Target, photoactive yellow protein from Bacteroidota: MAKTLNFSEQDAFRVLDDAPEVVLDQADFGIIKMTRKGEVMHYNPYESALAGIAPQDALGKNFFTQIAPCTNNFMVAARFMQEEEPVDETIPYVFTYKMTPTKVTLRLLAPRGEDHVYLLVKKE

Starting binder, a nanobody (VHH) of 113 residues: QVQLQESGGGLVQPGGSLRLSCAASGTLIINSVMGWYRQAPGKERELVASIYVNDYKNYAESVEGRFTISRDNVKNTLYLQMNSLKPEDTAMYYCRDLIDDSWGQGTQVTVSS

The two are predicted to dock like this:
Amino acid sequence: MAKTLNFSEQDAFRVLDDAPEVVLDQADFGIIKMTRKGEVMHYNPYESALAGIAPQDALGKNFFTQIAPCTNNFMVAARFMQEEEPVDETIPYVFTYKMTPTKVTLRLLAPRGEDHVYLLVKKE
Amino acid sequence: QVQLQESGGGLVQPGGSLRLSCAASGTLIINSVMGWYRQAPGKERELVASIYVNDYKNYAESVEGRFTISRDNVKNTLYLQMNSLKPEDTAMYYCRDLIDDSWGQGTQVTVSS
């Protein structure tokens, strides 16, 4: 039986971090792994299909300024860039996929002391 | 509860300009994603423009370069400046808070020679 990732996983950062990439790629929600400053390290097929951006084209690009400029603000990007407080926050938001506003639920995962972060995106 | 009130619509000749306003209450528009939609008779409501908290803006291809979305966070008011208006811009225009999923009542824009 294939392992299924849960968007609402209580210990999500550890679970995602321990998961093989093939498991991330089978998730039914968007998963973006990136540096705190937004350099994309992994961009799963679910998010790729919604945004119309191939995973390999997203790698190494800045998520906040190049992939999803709608996130370059105090609600999303700033939460990842600060290191004073650990972040595990779930917020309603709107992404623009292919010029279409789409309501999403975002989960921001940036624990203290880690060199990378996750953004999870669940389409409503 | 969020309330949105549009104004500024009217009758204008092709090539003319109008500025729509949307006064918001029950929320601060700086904390949300705001948009303008329009619906022409017999057509589906379509997105015209949206503005994010960081002033990131999106425009429908049909209006890009002619329309400008903006806001005044002090007055808690969203705007749509419409220039070089064409008959195909004739529609009821609606303000929307996209996060709260709230709509205004609409204001009619008619472009006719």
């Amino acid at each position: 039986m294939a392992k299924t990732l849960n968007f609402s996983e209580q210990d999500a950062f550890r679970v995602l971090d321990d998961a093989p990439e093939v498991v991330l790629d089978q998730a039914d929600f968007g998963i973006i792994k990136m540096t705190r400053k937004g350099e994309v390290m992994h961009y799963n097929p679910y998010e790729s299909a919604l945004a119309g951006i191939a995973p390999q084209d997203a790698l190494g690009k800045n998520f906040f300024t190049q992939i999803a400029p709608c996130t370059n603000n105090f609600m999303v990007a700033a939460r990842f860039m600060q290191e004073e407080e650990p972040v595990d926050e779930t917020i309603p938001y709107v992404f623009t996929y292919k010029m279409t506003p789409t309501k999403v639920t975002l989960r921001l995962l940036a624990p203290r002391g880690e060199d990378h972060v996750y953004l999870l995106v669940k389409k409503e | 509860q969020v309330q949105l009130q549009e104004s500024g619509g009217g009758l204008v000749q092709p090539g003319g300009s109008l500025r729509l306003s949307c006064a918001a209450s029950g929320t601060l528009i700086i904390n949300s994603v705001m948009g303008w939609y329009r619906q022409a008779p017999g057509k589906e409501r379509e997105l015209v423009a949206s503005i994010y908290v960081n002033d990131y803006k999106n425009y429908a291809e049909s209006v890009e370069g002619r329309f400008t979305i903006s806001r005044d966070n002090v007055k808690n008011t969203l705007y749509l400046q419409m220039n070089s208006l064409k008959p195909e811009d004739t529609a009821m225009y609606y303000c929307r808070d996209l996060i709260d999923d709230s709509w205004g009542q609409g204001t009619q824009v008619t472009v006719s020679s």

The site combined a helical patch at target Pro69 and Cys70, the loop following it, and a strand-and-loop stretch from Pro92 to Lys103. The nanobody's second binding loop, CDR2, reached the helical patch and target Thr96, while CDR3 and framework Leu47 lay near target Pro101. Numbering runs sequentially along each chain, without an antibody scheme.

All structures and outcomes here came from prediction, and none was measured in a laboratory. Each variant was built on and compared with the incumbent, the best design up to that point.

## Variant 1

Tyr52→Phe and Val53→Ile altered CDR2. The tyrosine had packed against target Cys70 and Tyr93 and hydrogen-bonded to Thr96 and the backbones of Val94 and Thr96; the valine had touched target Asn73, Phe74 and Met75. Predicted affinity decreased, and no reliable pose emerged. Losing the tyrosine hydroxyl was a plausible cause, although the larger isoleucine could have contributed.

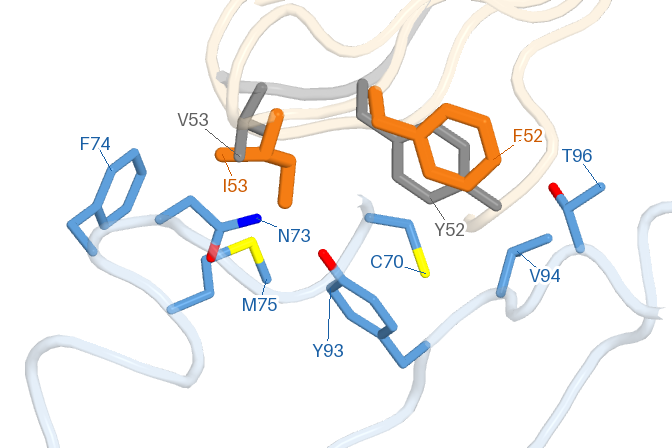
Tyr52→Phe and Val53→Ile laid onto the earlier pose near target Cys70, Phe74 and Thr96, with old side chains gray, new ones orange and target residues blue. Dashes in these pictures mark polar contacts in a single prediction; a bond that most other predictions lack is treated as absent in the text.

## Variant 2

Ile30→Asp placed a charge in CDR1, where isoleucine had only grazed target Phe74. The mutation was computed to be favorable and was kept. Aspartate grazed the same residue, so contacts did not explain the gain; a polar group may simply have suited this peripheral position.

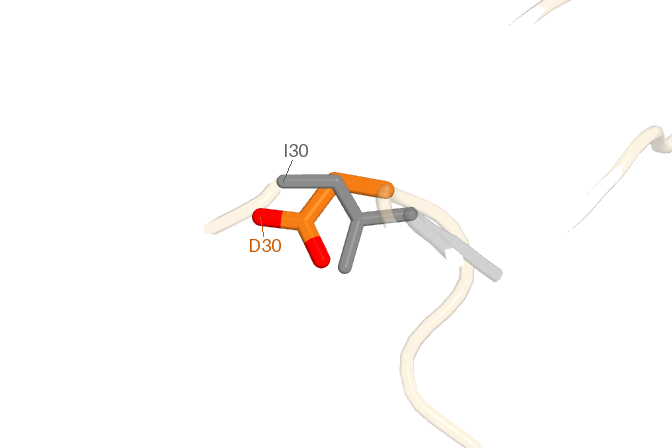
Ile30→Asp, with no target residue close enough to be drawn.

## Variant 3

Ile29→Ser changed a CDR1 residue with no persistent target contact. It accompanied Ile99→Phe in CDR3, where isoleucine had packed against target Pro92 and Tyr93 and made a backbone hydrogen bond to Lys103. Predicted affinity increased, and both mutations entered the incumbent.

Ser29 stayed clear, while Phe99 lay against target Pro92 and Val94 without the backbone bond. Binder Asn31 gained contacts with target Met75 and Pro92, Tyr52 shifted its packing from target Tyr93 to Thr96, and Val53 lost target Asn73 and Phe74. The aromatic ring may have covered the nonpolar strand surface better, but neither mutation was tested alone.

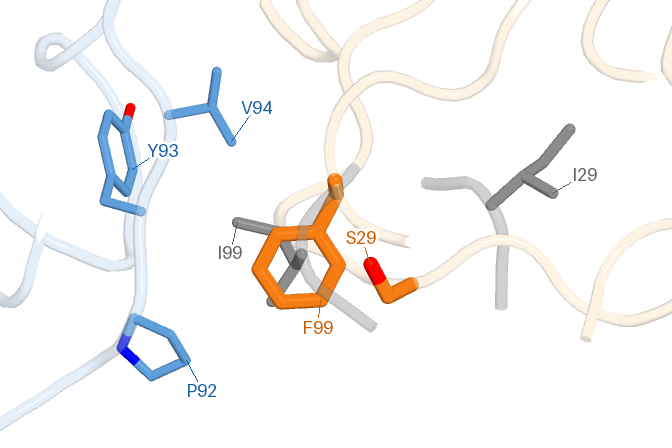
Ile99→Phe and Ile29→Ser, with target Pro92, Tyr93 and Val94.

## Variant 4

Leu98→Arg replaced a CDR3 side chain that rested on target Pro101. The change was computed to be strongly unfavorable, leaving no dependable pose. A long, charged side chain was probably a poor match for the nonpolar proline ring.

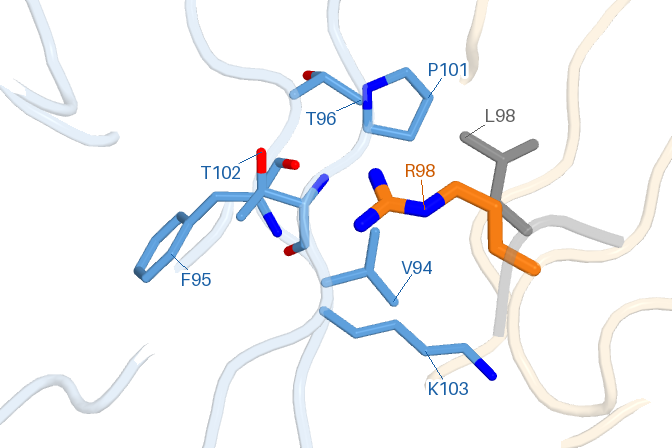
Leu98→Arg laid onto the earlier pose near target Val94, Pro101 and Lys103.

## Variant 5

Tyr52→Leu was paired with Asp101→Asn in CDR3. The tyrosine had packed against target Cys70 and Thr96 and bonded to the Val94 and Thr96 backbones, and the aspartate had formed a salt bridge with target Lys103. Predicted affinity decreased sharply, and the complex could not be modelled with confidence. Removing either the hydroxyl or the negative charge could have been responsible.

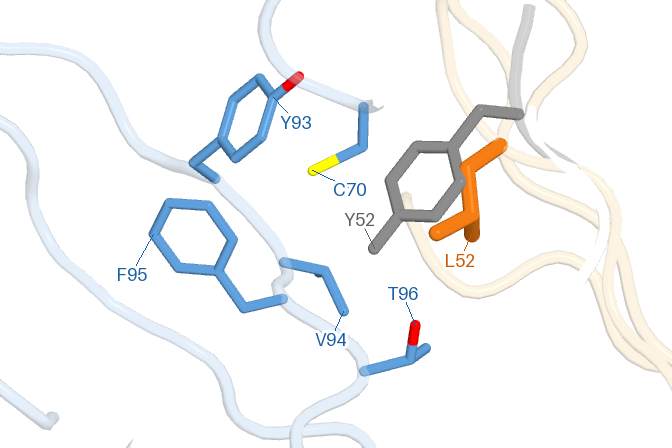
Tyr52→Leu laid onto the earlier pose near target Cys70, Val94 and Thr96.

## Variant 6

Leu98→Lys put a flexible amine-bearing chain in place of the leucine on target Pro101. A large decrease in predicted affinity followed, with no convincing pose. As with arginine, the likely difficulty was accommodating a long cationic group where a compact hydrocarbon had fitted.

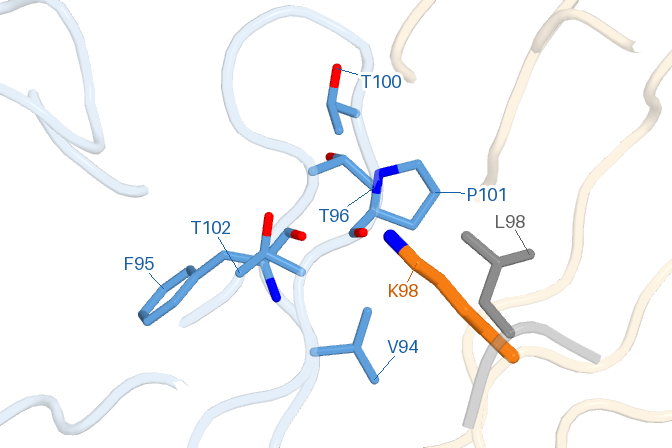
Lys at the site of Leu98→Lys, laid onto the earlier pose near target Val94, Thr96 and Pro101.

## Variant 7

Asn31→Ile changed a CDR1 residue that touched target Met75 and hydrogen-bonded to the Pro92 backbone. This was computed to be unfavorable. Isoleucine made no lasting target contact, although binder Tyr52 regained its packing on target Tyr93. The amide had apparently provided an attachment that a nonpolar side chain could not reproduce.

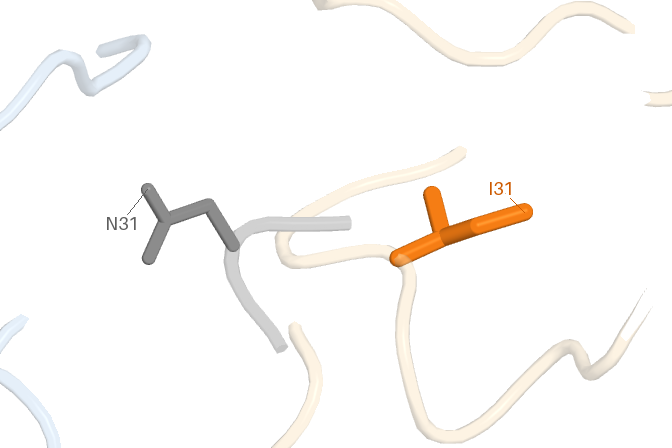
Asn31→Ile with the old binder laid onto the new pose and no target residue near enough to draw.

## Variant 8

Tyr52→Met, made alone, substituted a flexible thioether for the ring that lay on target Cys70 and Thr96 and bonded to the nearby backbone. Predicted affinity decreased greatly, and no trustworthy pose was found. Here the loss belonged to position 52 itself, suggesting that hydrophobic bulk could not replace a rigid ring bearing a hydroxyl.

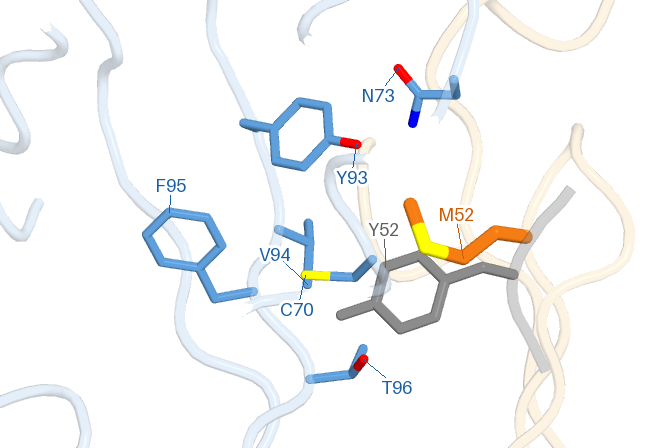
Tyr52→Met near target Cys70, Tyr93, Val94 and Thr96.

## Variant 9

Tyr56→Asp and Asn58→Tyr came together in CDR2. Tyr56 had covered target Pro69 and Cys70, and Asn58 had hydrogen-bonded to target Thr96. The pair was computed to be highly unfavorable and gave no reliable pose. A carboxylate on the nonpolar helical patch or a bulky ring replacing the amide might each have disrupted the fit.

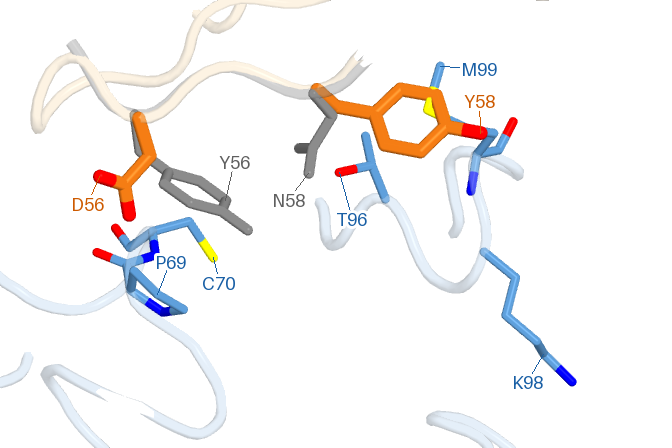
Tyr56→Asp and Asn58→Tyr laid onto the earlier pose near target Pro69, Cys70, Thr96 and Met99.

## Variant 10

Ser50→Ala and Asp55→Gly trimmed two CDR2 residues. The serine had just brushed target Thr96, and the aspartate had no regular partner on the target. Predicted affinity increased, and this variant became the incumbent.

Ala50 brushed target Thr96 and Met99, while Gly55 remained out of contact. Binder Asn58 gained a hydrogen bond to the target Thr96 backbone, and Phe99 added packing on target Tyr93. The smaller residues may have let the loop settle, though their separate contributions were unknown.

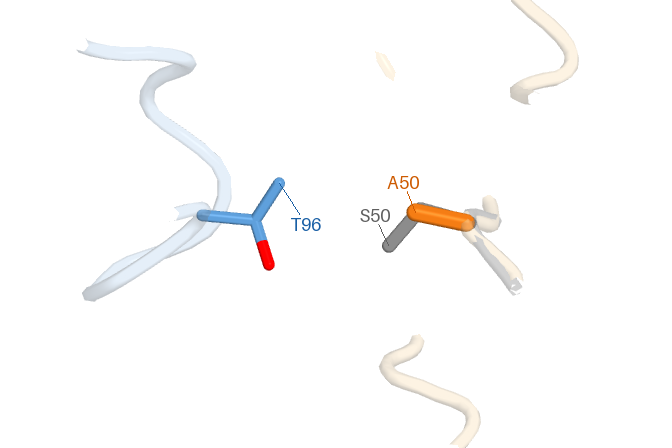
Ser50→Ala beside target Thr96.

## Variant 11

Tyr52→Glu and Phe99→Ala replaced two rings. The first had engaged target Cys70, Val94 and Thr96; the second had covered target Pro92, Tyr93 and Val94, with its backbone again bonded to Lys103. Together they were computed to be very unfavorable.

Glu52 still touched target Cys70 and bonded to Thr96 but lost both bonds to the target backbone. Ala99 kept only the Lys103 bond, and binder Val33, Tyr56 and Asn58 each lost a contact. Both mutations plausibly contributed, since glutamate cannot normally donate a hydrogen bond and alanine covers little surface.

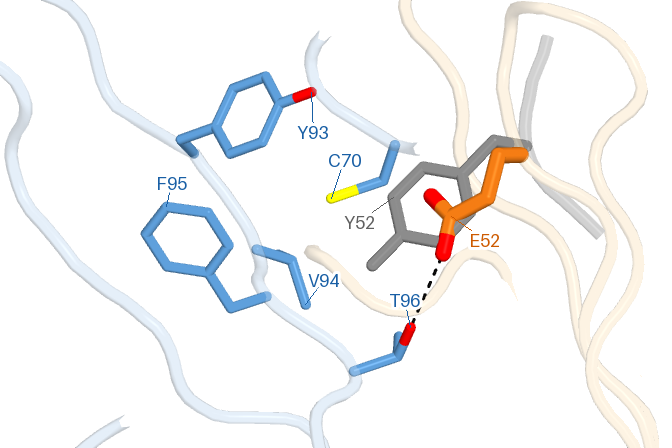
Tyr52→Glu near target Cys70, Val94 and Thr96.

## Variant 12

Tyr52→Phe removed the hydroxyl from the residue bonded to target Val94 and Thr96, while Leu98→Ile moved the branch of the side chain on target Pro101. Predicted affinity decreased steeply.

Both replacements preserved their packing, but position 52 lost all its hydrogen bonds. Binder Asn58 lost its bond to the target Thr96 backbone, and binder Asp101 its salt bridge to target Lys103. The missing hydroxyl was the likelier cause, although an effect of isoleucine could not be excluded.

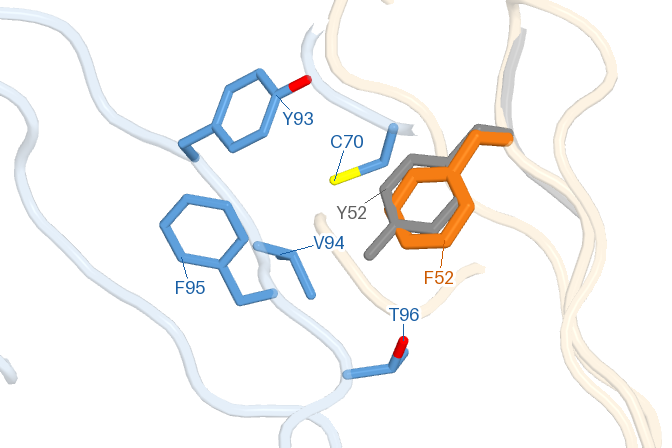
Tyr52→Phe near target Cys70, Val94 and Thr96.

## Variant 13

Asn58→Tyr was now made alone. The asparagine had bonded to both the side chain and backbone of target Thr96 and packed against Met99. The mutation was computed to be strongly unfavorable, with no credible pose. Tyrosine was probably too long to place its polar group where the amide had been.

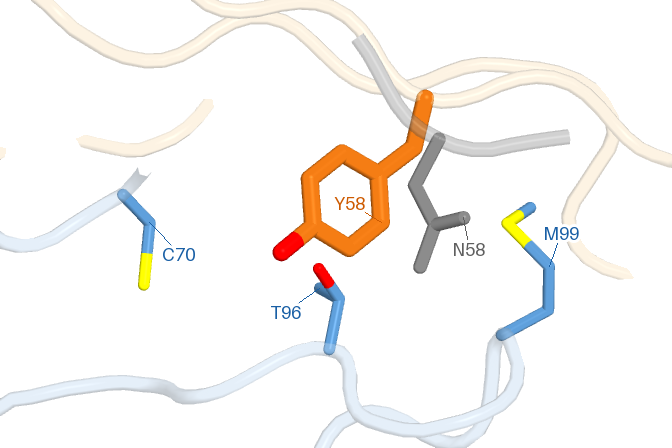
Asn58→Tyr near target Cys70, Thr96 and Met99.

## Variant 14

Ala50→Ser restored a serine where alanine had brushed target Thr96 and Met99, and Asn58→Leu replaced the amide bonded to target Thr96. Predicted affinity decreased by a wide margin.

Leu58 packed against target Thr96 and Met99 without hydrogen bonds, Ser50 grazed target Pro101, and binder Phe99 lost target Tyr93. Because leucine resembles asparagine in size, the result suggested that polarity mattered at 58, though the reversal at 50 may have shared responsibility.

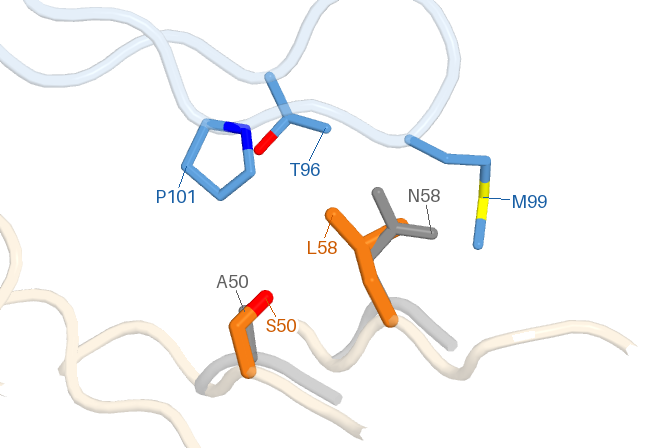
Asn58→Leu and Ala50→Ser with target Thr96, Met99 and Pro101.

## Variant 15

Tyr59→Gln changed a CDR2 residue in marginal contact with target Met99. It was computed to be favorable and was carried forward. Glutamine was equally marginal, while binder Val33 lost target Val94, Phe99 lost target Tyr93, and Asn58 lost its bond to the target Thr96 side chain. These contacts did not account for the improvement.

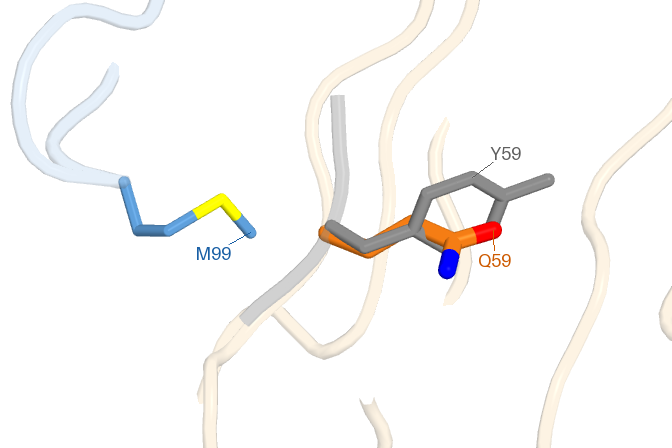
Tyr59→Gln beside target Met99.

## Variant 16

Leu98→Tyr introduced an aromatic ring at the position packed against target Pro101. The decrease in predicted affinity was large, and no confident model of the complex resulted. Taken with arginine and lysine, this suggested that limited space mattered here, since an uncharged but larger residue also fared poorly.

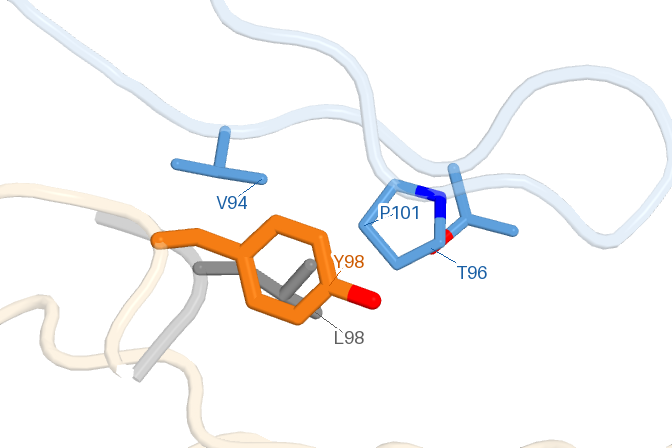
Leu98→Tyr near target Val94, Thr96 and Pro101.

## The resulting design

Variant 15 was the best overall, carrying Ile29→Ser, Ile30→Asp, Ser50→Ala, Asp55→Gly, Tyr59→Gln and Ile99→Phe. Its interface was modelled with confidence, and its predicted affinity was far above that of the starting binder.

Final sequence: QVQLQESGGGLVQPGGSLRLSCAASGTLSDNSVMGWYRQAPGKERELVAAIYVNGYKNQAESVEGRFTISRDNVKNTLYLQMNSLKPEDTAMYYCRDLFDDSWGQGTQVTVSS

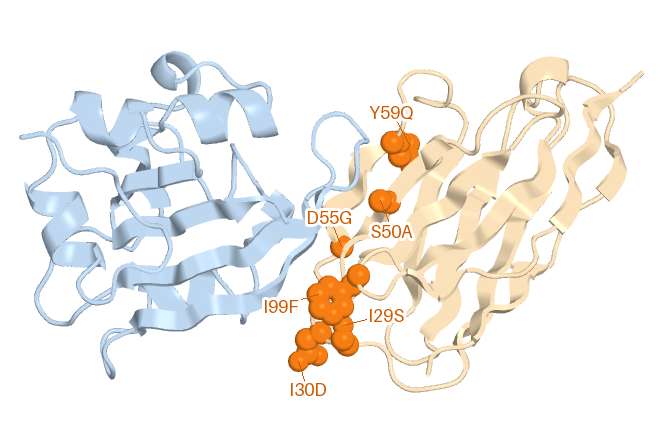
The final complex, with the target pale blue, the binder pale orange and side chains that differ from the start as orange spheres.

The predictions favored hydrogen bonds to the target's backbone, surrounded by close nonpolar packing. Binder position 52 called for tyrosine, with its ring on target Cys70 and its hydroxyl available to Val94 and Thr96. Asparagine was preferred at 58, facing target Thr96, and at 31, facing Pro92 and Met75. Position 98 favored a compact, nonpolar leucine on target Pro101.

Other contacts were supported less directly, without single mutations to test them. Binder Phe99 covered target Pro92 and Val94, Tyr56 covered target Pro69 and Cys70, and Asp101 paired with target Lys103. Binder Asn54 bonded to the target Pro69 and Asn72 backbones, and Leu47 packed against target Met99 and Pro101.

The predictions argued against removing the hydroxyl at 52, replacing the amides at 31 and 58 with hydrophobic or bulky groups, and putting long, charged or aromatic side chains at 98. Apart from Phe99, the mutations in favorable variants lay at the edge of the interface or outside it, where smaller or more polar residues left the central contacts largely intact.